Interviewer: The target is SJCHGC08557 protein, from Platyhelminthes, and the binder is a 63-residue minibinder.
Target sequence: MMVKDKNRPKPPMKPYACFVQVIREEHRKKHPTENVIFSEFSKKCAEKWKLMNMEQRKCFEEMAKLDTERFNREMAHYIPPVRMRRGRRRKRIKDPSMPKRSWSAFFFFCDAFRSKIRSEHPDWKVSDIAKELGRRWEECSDKEKYEQRAQNDKLRYEQDMQKYKGWLVCSDKTCSN
Starting binder: SEEEEEEEELEELEELLEDEDAATLLAIIYRILKRMSGSPSDKEILILAVRIAKVILEVAPDF

Predicted structure:
């Protein structure tokens, strides 16, 4: 069973869902005690929707556009729970505005030398290349330069995360600075 | 022109308000649209609500 976050905004309604929402609310207002059978109600809504021409459907397309704007505003204020990290949630949509994780000194070293090892050993598997990178790292006399790059990237990540968290809080109220 | 279209929609608003059932439908649509809108552009929301109400009354009058 998936863990649901009750604070996550509801997805945007498509034009048909907007139409159904209006009909459902009108029916509830007119017949507040009537028990509605969902399958029969849904079938009637689909029949009426099919009768609409393109011009009639445009107003529901505009309504759906408003709901997409509502969703985007609410998502801009939404702060996912801590447990939305990759180990548990593999199915979740990544936030593309979230800052990239910082690299370790070893990863900067790997980035610098991976293609050289691959060209020297074009028949090696990824695991073989990784072992050689690890071996060359142990022998590397220039580790300090990669450690400095990793520290700078860690500071970049920390600054970016502070801006990202501040942006999420600011957007929750009004979009003024 | 857009100004003539807006005046026509506002005149249709007055006609809808004369019918109690149509006015109820319009109020429901308006409330839904206001929940969706982040900006209080009441004129634009009301015009859209009138258009939606007209379509529903044409296609699904007996719901």
């Amino acid at each position: 069973m998936m863990v649901k976050d009750k604070n996550r905004p509801k997805p945007p309604m498509k034009p048909y869902a907007c139409f159904v929402q209006v009909i459902r609310e009108e029916h509830r207002k007119k017949h507040p005690t009537e028990n509605v059978i969902f399958s029969e109600f849904s079938k009637k809504c689909a029949e009426k929707w099919k009768l609409m021409n393109m011009e009639q459907r445009k107003c529901f397309e505009e309504m759906a556009k408003l709901d997409t704007e509502r969703f985007n505003r609410e998502m801009a204020h939404y702060i996912p729970p801590v447990r939305m990290r990759r180990g548990r949630r593999r199915k979740r949509i990544k936030d593309p505005s979230m800052p990239k994780r910082s690299w370790s000194a070893f990863f900067f070293f790997c980035d610098a030398f991976r293609s050289k090892i691959r060209s020297e050993h074009p028949d090696w598997k990824v695991s073989d290349i990784a072992k050689e990178l690890g071996r060359r790292w142990e022998e590397c006399s220039d580790k300090e330069k990669y450690e400095q790059r990793a520290q700078n990237d860690k500071l970049r990540y920390e600054q970016d995360m502070q801006k990202y968290k501040g942006w999420l809080v600011c957007s929750d109220k009004t979009c003024s600075n | 022109s857009e100004e003539e279209e807006e005046e026509e929609e506002l005149e249709e608003l007055e006609e809808l308000l004369e019918d109690e059932d149509a006015a109820t439908l319009l109020a429901i649509i308006y409330r839904i649209l206001k929940r969706m809108s982040g900006s209080p552009s009441d004129k634009e929301i009301l015009i859209l609500a009138v258009r939606i109400a007209k379509v529903i009354l044409e296609v699904a009058p007996d719901f």
Every structure and every binding outcome discussed here is a computer prediction; none has been measured. The first step makes two mutations, I32S in the binder's helix 2 and I52Y in its helix 3. What do the old residues touch, and what happens?

Designer: Binder Ile32 lies against target Val22, Glu25 and Met63, and binder Ile52 against target Cys59, Phe60 and Met63. The double mutant is far inferior by the score, so the start remains the incumbent. Ser32 keeps only a faint contact with Met63. Tyr52 gains a hydrogen bond to target Glu62 but loses Phe60. A likely reason is that serine is too small and polar to replace isoleucine's greasy contact, though the step can't divide the blame.

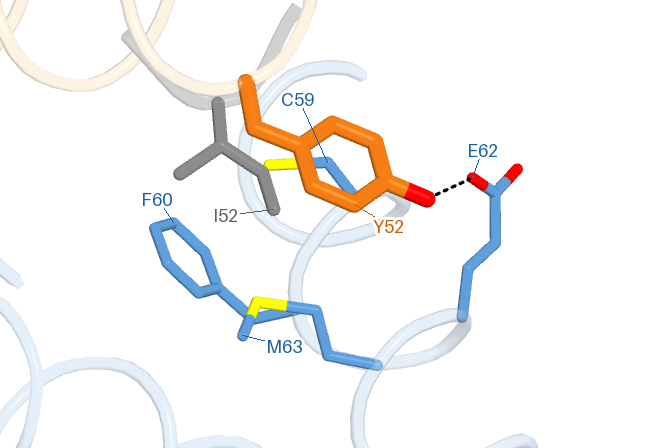
In this close-up of I52Y, the old side chain is gray, the new one orange, and target residues Cys59, Phe60, Glu62 and Met63 are blue. Dashes in these pictures mark polar contacts in a single prediction; a bond that most other predictions lack is treated as absent in the text.

Interviewer: The next step stays on helix 2, with R31M and L33Y. What is at stake?

Designer: Arg31 forms a salt bridge with target Glu25, and Leu33 rests on target Met63. With both changed, computed binding goes down sharply, and the incumbent stands. Met31 finds no lasting partner, while Tyr33 still meets Met63 and adds target Leu66. Methionine has no charge to offer Glu25, which probably hurts; the extra tyrosine contact evidently doesn't compensate.

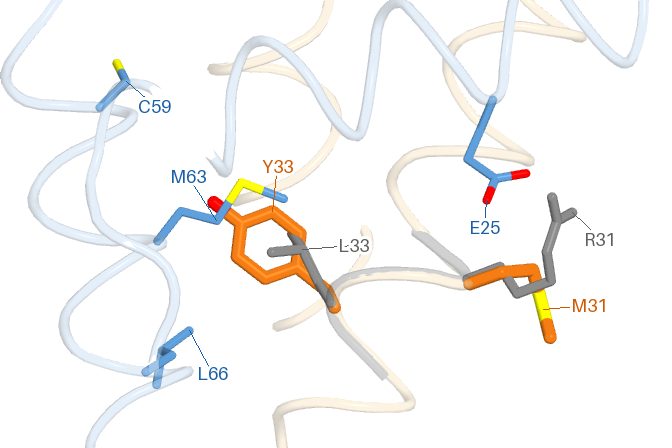
This close-up shows R31M and L33Y in the binder near target residues Glu25, Cys59, Met63 and Leu66.

Interviewer: Now four mutations to the incumbent: L25M and L33M in helix 2, S37E in the loop after it, and E58D in helix 3.

Designer: Leu25 touches target Glu26, Leu33 touches target Met63, Ser37 just grazes target Arg73, and Glu58 hydrogen-bonds to target Gln56. The set is far inferior by the score and is dropped. Yet the contacts look healthy: Met25 and Asp58 keep their partners, Met33 adds Leu66, and the backbone of Glu37 hydrogen-bonds to Arg73. Nothing in that list explains so large a fall.

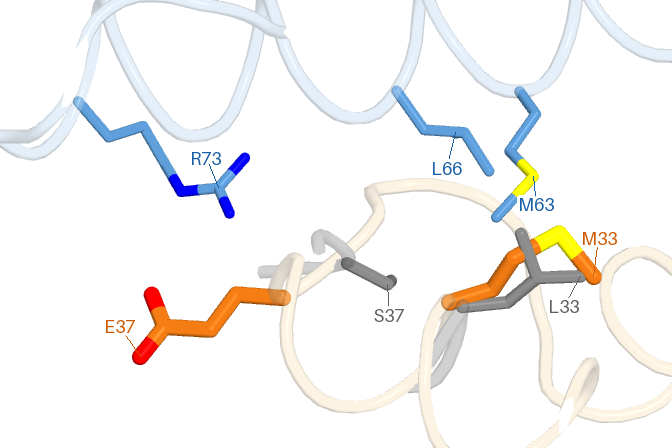
This close-up shows L33M and S37E in the binder near target residues Met63, Leu66 and Arg73.

Interviewer: Helix 3 next, with I52E and V55Y together. What do the originals do?

Designer: Ile52 sits on target Cys59, Phe60 and Met63; Val55 sits on target Met52, Gln56 and Cys59. Computed binding drops heavily, and the incumbent is kept. The model no longer places the binder reliably, so new contacts can't be read. One plausible cause is glutamate's charge, which is a poor match for the greasy surface Ile52 covers. Tyr55 can't be judged separately.

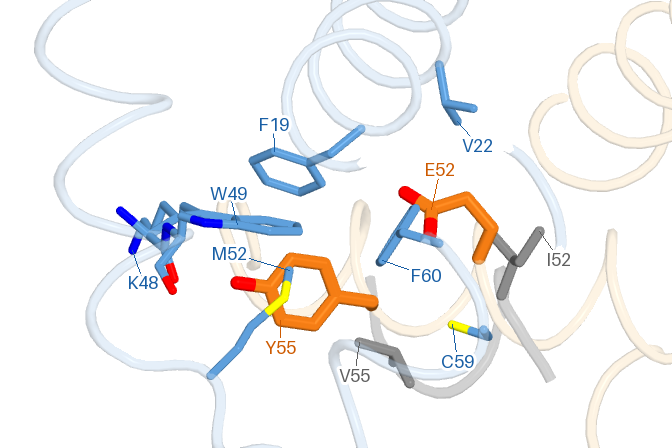
This close-up shows I52E and V55Y, with the variant laid onto the earlier design's pose, near target residues Phe19, Val22, Lys48, Trp49, Met52, Cys59 and Phe60.

Interviewer: Position 55 returns with a smaller change, V55T, alongside G38P in the loop between helices 2 and 3.

Designer: Val55 has the three contacts just described, and Gly38 only brushes target Arg73. This step comes out level with the incumbent, which therefore stays. Thr55 holds on to Met52, Gln56 and Cys59, and Pro38 now rests against Arg73. The whole pose shifts, bringing Ser37 and Pro40 onto target Leu66. Threonine is close to valine in size, which may be why it is tolerated.

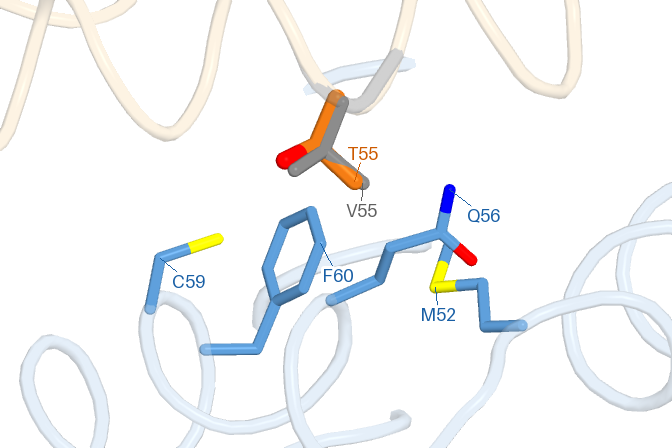
This close-up shows V55T, with the old binder laid onto the new pose, near target residues Met52, Gln56, Cys59 and Phe60.

Interviewer: Then a broader step: L33Y and M36V in helix 2, R51M and I52L in helix 3.

Designer: Leu33 meets target Met63. Met36 covers target Met63, Leu66 and Asp67, and its backbone hydrogen-bonds to target Arg73. Arg51 touches target Cys59 and pairs with target Glu62, while Ile52 has its usual three neighbors. The result is far inferior by the score, so nothing carries forward. The predicted placement is too uncertain to read contacts from. Losing Arg51's charge opposite Glu62 could contribute, but four changes at once hide the culprit.

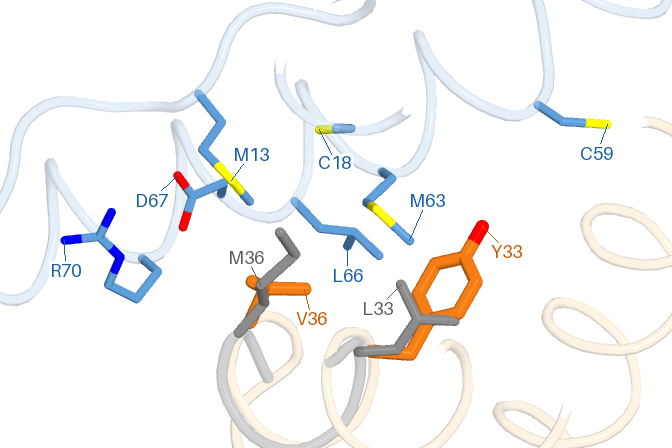
This close-up shows L33Y and M36V in the binder near target residues Met13, Cys18, Cys59, Met63, Leu66, Asp67 and Arg70.

Interviewer: The next four are R31Q, L33Y and R35L in helix 2, plus V59L near the end of helix 3.

Designer: Arg31 and Arg35 both form salt bridges with target Glu25. Leu33 touches target Met63, and Val59 touches target Lys48 and Met52. Computed binding goes down by a large margin, and the incumbent survives. Again there is no dependable pose to interpret. Removing two positive charges that face Glu25 is a reasonable suspect, since neither glutamine nor leucine can replace them.

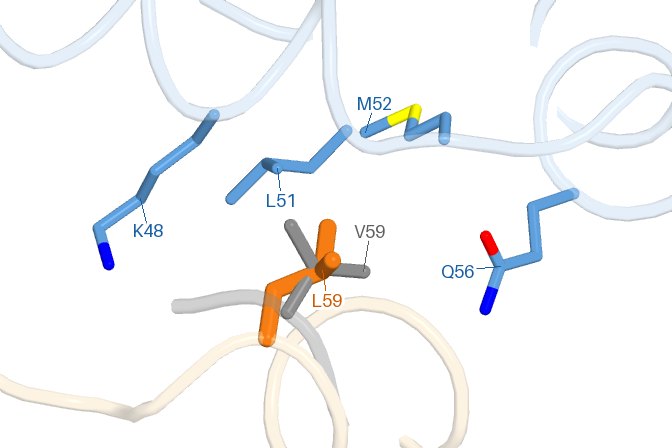
This close-up shows V59L in the binder near target residues Lys48, Leu51, Met52 and Gln56.

Interviewer: What about L48Y, early in helix 3, with F63Q at the very end of the chain?

Designer: Leu48 packs against target Cys59 and Glu62. Phe63 is busier, reaching target Ile23, Lys44, Cys45 and Lys48. The pair is inferior by the score, though not drastically, and is rejected. Tyr48 keeps only a weak touch on Glu62, and Gln63 is left grazing target Lys30. Glutamine is polar and probably can't fill in for phenylalanine's broad greasy contact.

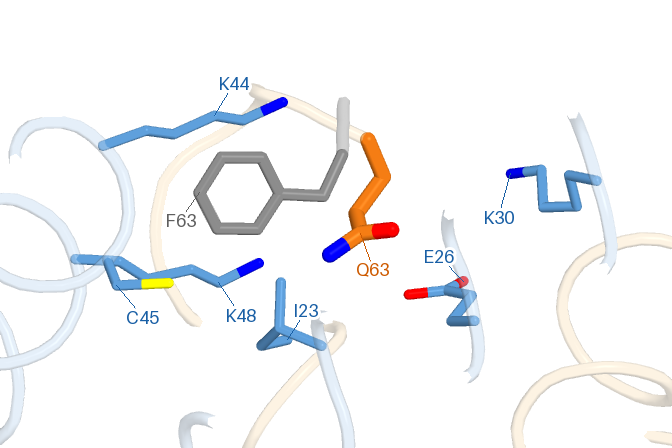
This close-up shows F63Q in the binder near target residues Ile23, Glu26, Lys30, Lys44, Cys45 and Lys48.

Interviewer: Position 63 comes up again with F63M, joined by T24R, I32R and K34M in helix 2. How do those fare?

Designer: Thr24 lies on target Lys29; Ile32 on Val22, Glu25 and Met63; Phe63 on the residues just listed. Lys34 has no steady contact. This combination is superior by the score and becomes the incumbent. Arg24 bridges target Glu26, despite sitting near the like-charged Lys30, and Arg32 bridges target Glu25. Binder Met63 keeps Ile23, Lys44 and Lys48 and adds Phe41. Binder Asp21 also gains a salt bridge with Lys30, while Arg35 loses its bridge to Glu25. The new arginines' pairing with target acids is a likely help, but the four aren't separated.

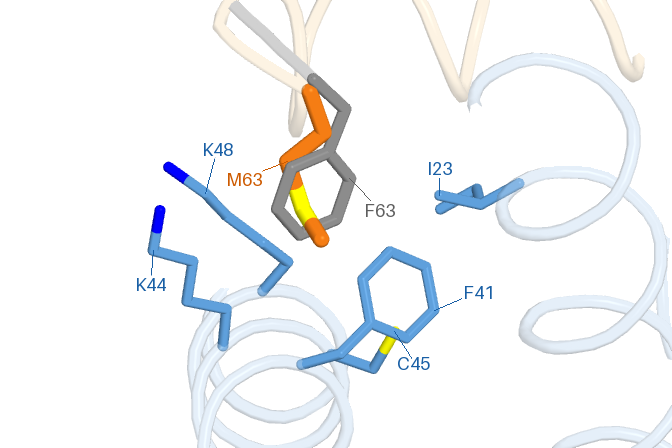
This close-up shows F63M in the binder near target residues Ile23, Phe41, Lys44, Cys45 and Lys48.

Interviewer: On that new incumbent, L17M and E18K change helix 1. Does either residue meet the target?

Designer: Neither does, before or after. The outcome is a near tie, so the incumbent is unchanged. With no contact made or lost, there is little reason to expect a shift.

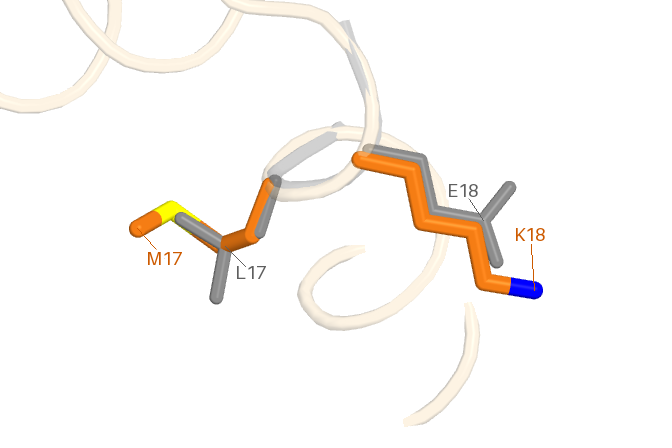
This close-up shows L17M and E18K in the binder, with no target residue near enough to be drawn.

Interviewer: Next, D21E at the start of helix 2, and I52Y once more.

Designer: Asp21 has its salt bridge with target Lys30, and Ile52 still covers Cys59, Phe60 and Met63. The pair is inferior by the score, and the incumbent holds. Glu21 keeps the bridge to Lys30. Tyr52 again hydrogen-bonds to target Glu62 and again loses Phe60, while Leu48 slips off Cys59. Since position 21 keeps its charge and its partner, the tyrosine is the likelier problem, though that isn't proven.

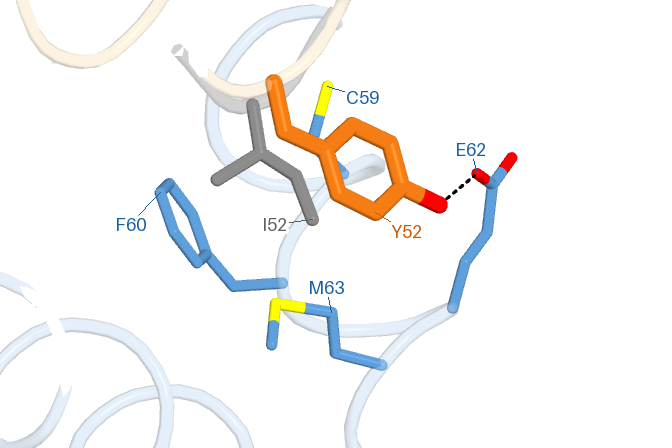
This close-up shows I52Y in the binder near target residues Cys59, Phe60, Glu62 and Met63.

Interviewer: Two loop positions follow, S39G and P61G.

Designer: Neither Ser39 nor Pro61 has a steady target contact, and the glycines don't either. The score barely separates this version from the incumbent, which is retained. The one gain is a hydrogen bond from the backbone of Ser37 to target Arg73, with no clear effect.

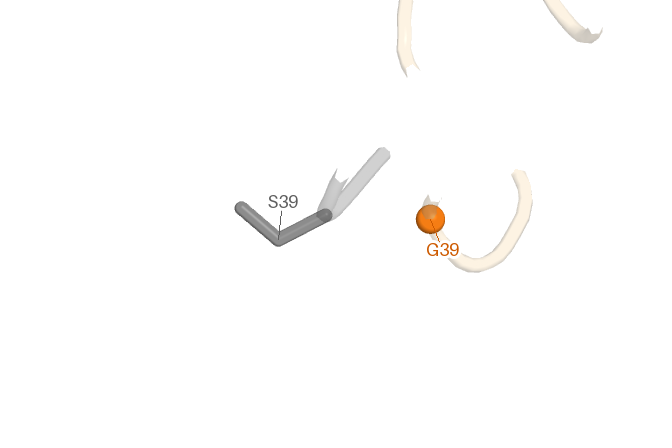
This close-up shows S39G in the binder, with no target residue near enough to be drawn.

Interviewer: R32K then tests one of the new arginines, together with R51W in helix 3.

Designer: Arg32 touches target Gln21 and Met63 and bridges target Glu25; Arg51 bridges target Glu62. Computed binding is essentially unchanged, so the incumbent stays. Lys32 also bridges Glu25 and touches Val22 and Met63. Trp51 gives up the bridge for contacts with target Lys58 and Cys59. Lysine keeps the positive charge, which probably explains why position 32 accepts it.

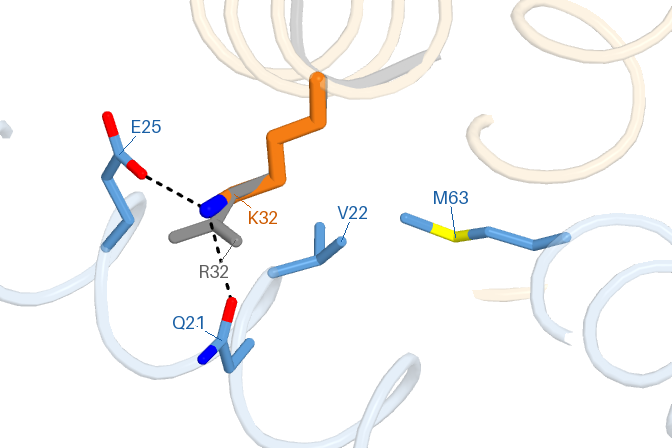
This close-up shows R32K in the binder near target residues Gln21, Val22, Glu25 and Met63.

Interviewer: Now R31H and M36Y in helix 2, I52V in helix 3, and A60Q in the tail.

Designer: Arg31 bridges target Glu25. Met36 covers Met63, Leu66 and Asp67, with its backbone bonded to Arg73. Ile52 has its three neighbors, and Ala60 rests on target Lys48. This version is inferior by the score and goes no further. His31 finds no steady partner, and Tyr36 loses Met63. Val52 keeps every contact, and Gln60 adds a hydrogen bond to Lys48, but binder Asp62 loses its bridge to that same lysine. The lost pairing at Glu25 is one candidate among several.

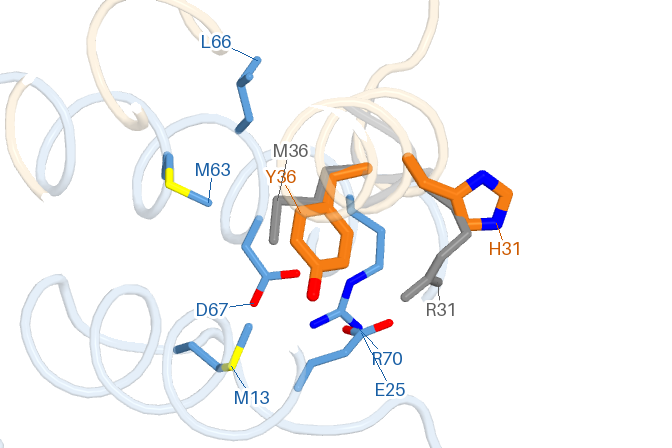
This close-up shows R31H and M36Y in the binder near target residues Met13, Glu25, Met63, Leu66, Asp67 and Arg70.

Interviewer: E9L in helix 1 and P40K in the loop before helix 3: do those positions do anything in the incumbent?

Designer: Neither has a steady target contact. Even so, the double mutant is superior by the score and becomes the incumbent. Leu9 still touches nothing. Lys40 now lies against target Leu66, as does Ser37, and the backbone of Arg35 hydrogen-bonds to target Arg73. Lysine's long side chain may help it reach Leu66, but Leu9's share is unknown.

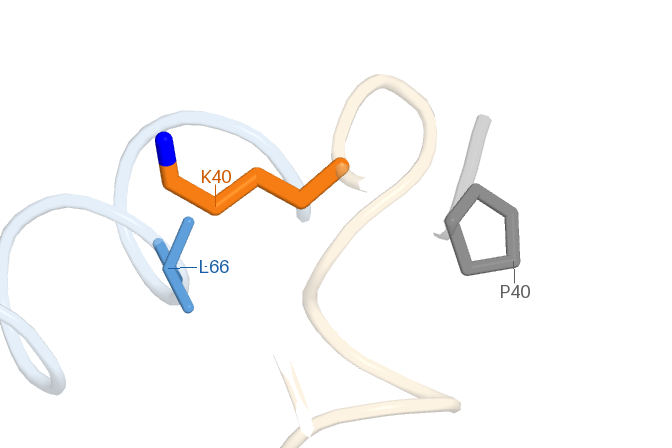
This close-up shows P40K in the binder near target residue Leu66.

Interviewer: With those two carried forward, the next step is D19N, in the loop before helix 2, and P61G again.

Designer: Both positions are free of target contacts and remain so. The score calls it even, and the incumbent keeps its place. Arg35 moves away from the like-charged target Arg70, without a visible benefit.

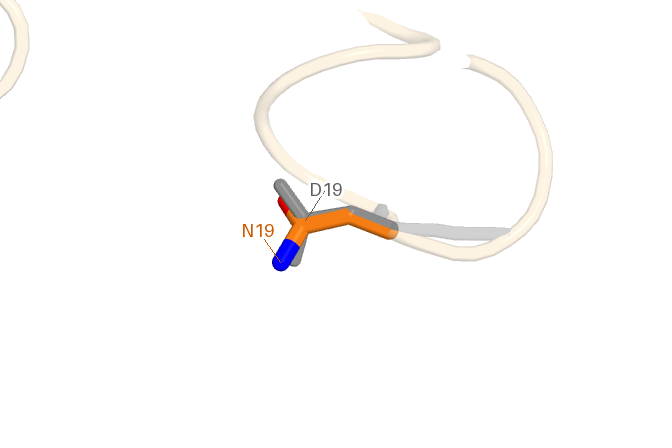
This close-up shows D19N in the binder, with no target residue near enough to be drawn.

Interviewer: And I28T in helix 2 with S37A in the loop?

Designer: Ile28 packs against target Glu25, Glu26 and Lys29, and Ser37 against target Leu66. The pair is inferior by the score, so the incumbent stays. Thr28 keeps Glu25 and hydrogen-bonds to Lys29 but loses Glu26; Ala37 merely skims Arg73. Asp21's bridge to Lys30 disappears too. Threonine's smaller greasy surface may matter, though the two changes aren't separated.

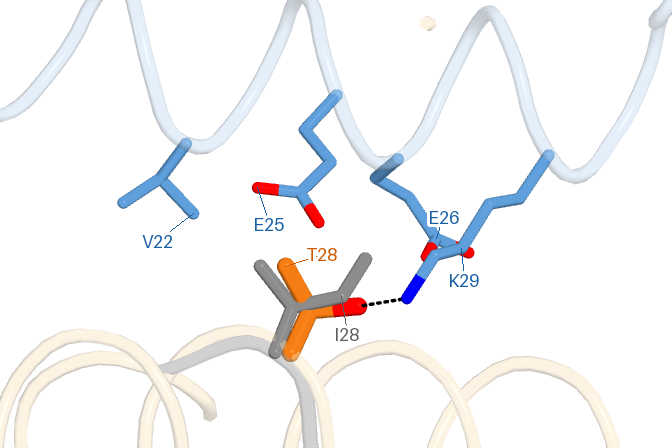
This close-up shows I28T in the binder near target residues Val22, Glu25, Glu26 and Lys29.

Interviewer: That ends the steps. Which design comes out on top?

Designer: The incumbent from the E9L and P40K step. It carries T24R, I32R, K34M, F63M, E9L and P40K, and its computed binding is above the start's, with a confidently predicted interface.
Best design: SEEEEEEELLEELEELLEDEDAARLLAIIYRRLMRMSGSKSDKEILILAVRIAKVILEVAPDM

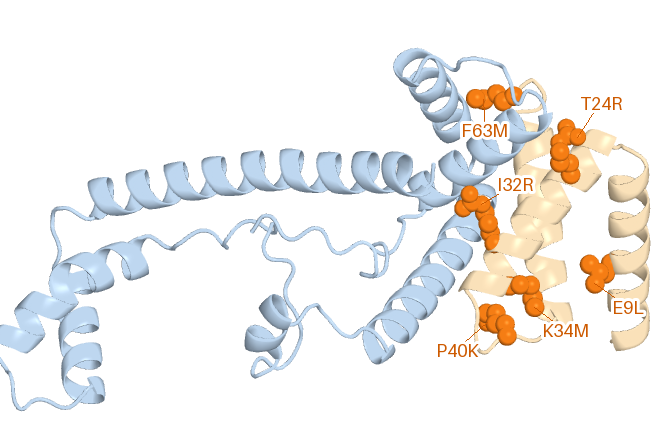
The whole complex shows the target in pale blue and the binder in pale orange, with side chains that differ from the start as orange spheres.

Interviewer: So what does this target want from a binder?

Designer: The predictions favor two helices with different jobs. Helix 2 faces target acids, so positive charge suits it: arginine at 24 for Glu26, arginine at 31 for Glu25, and arginine or lysine at 32 for Glu25. Every step that removes Arg31 loses ground, always in company. Asp21 complements this by pairing with target Lys30.

Helix 3 supplies the greasy side. Ile52 covers Cys59, Phe60 and Met63, and no step that replaces it gains; tyrosine falls short twice, and glutamate looks a poor bet. Position 55 seems to want something small, valine or threonine. At 63, a large greasy residue, phenylalanine or methionine, looks better than glutamine.

Leu33 and Met36 are best left alone, since every step that changes either one falls, though never in isolation. Position 51 is less clear: tryptophan holds level there, while methionine appears only in a failing group. Lysine at 40 is worth keeping for its contact with Leu66. Changes at 17, 18, 19, 39 and 61, away from the target, do little. And an added contact is no guarantee, because several losing steps gain one.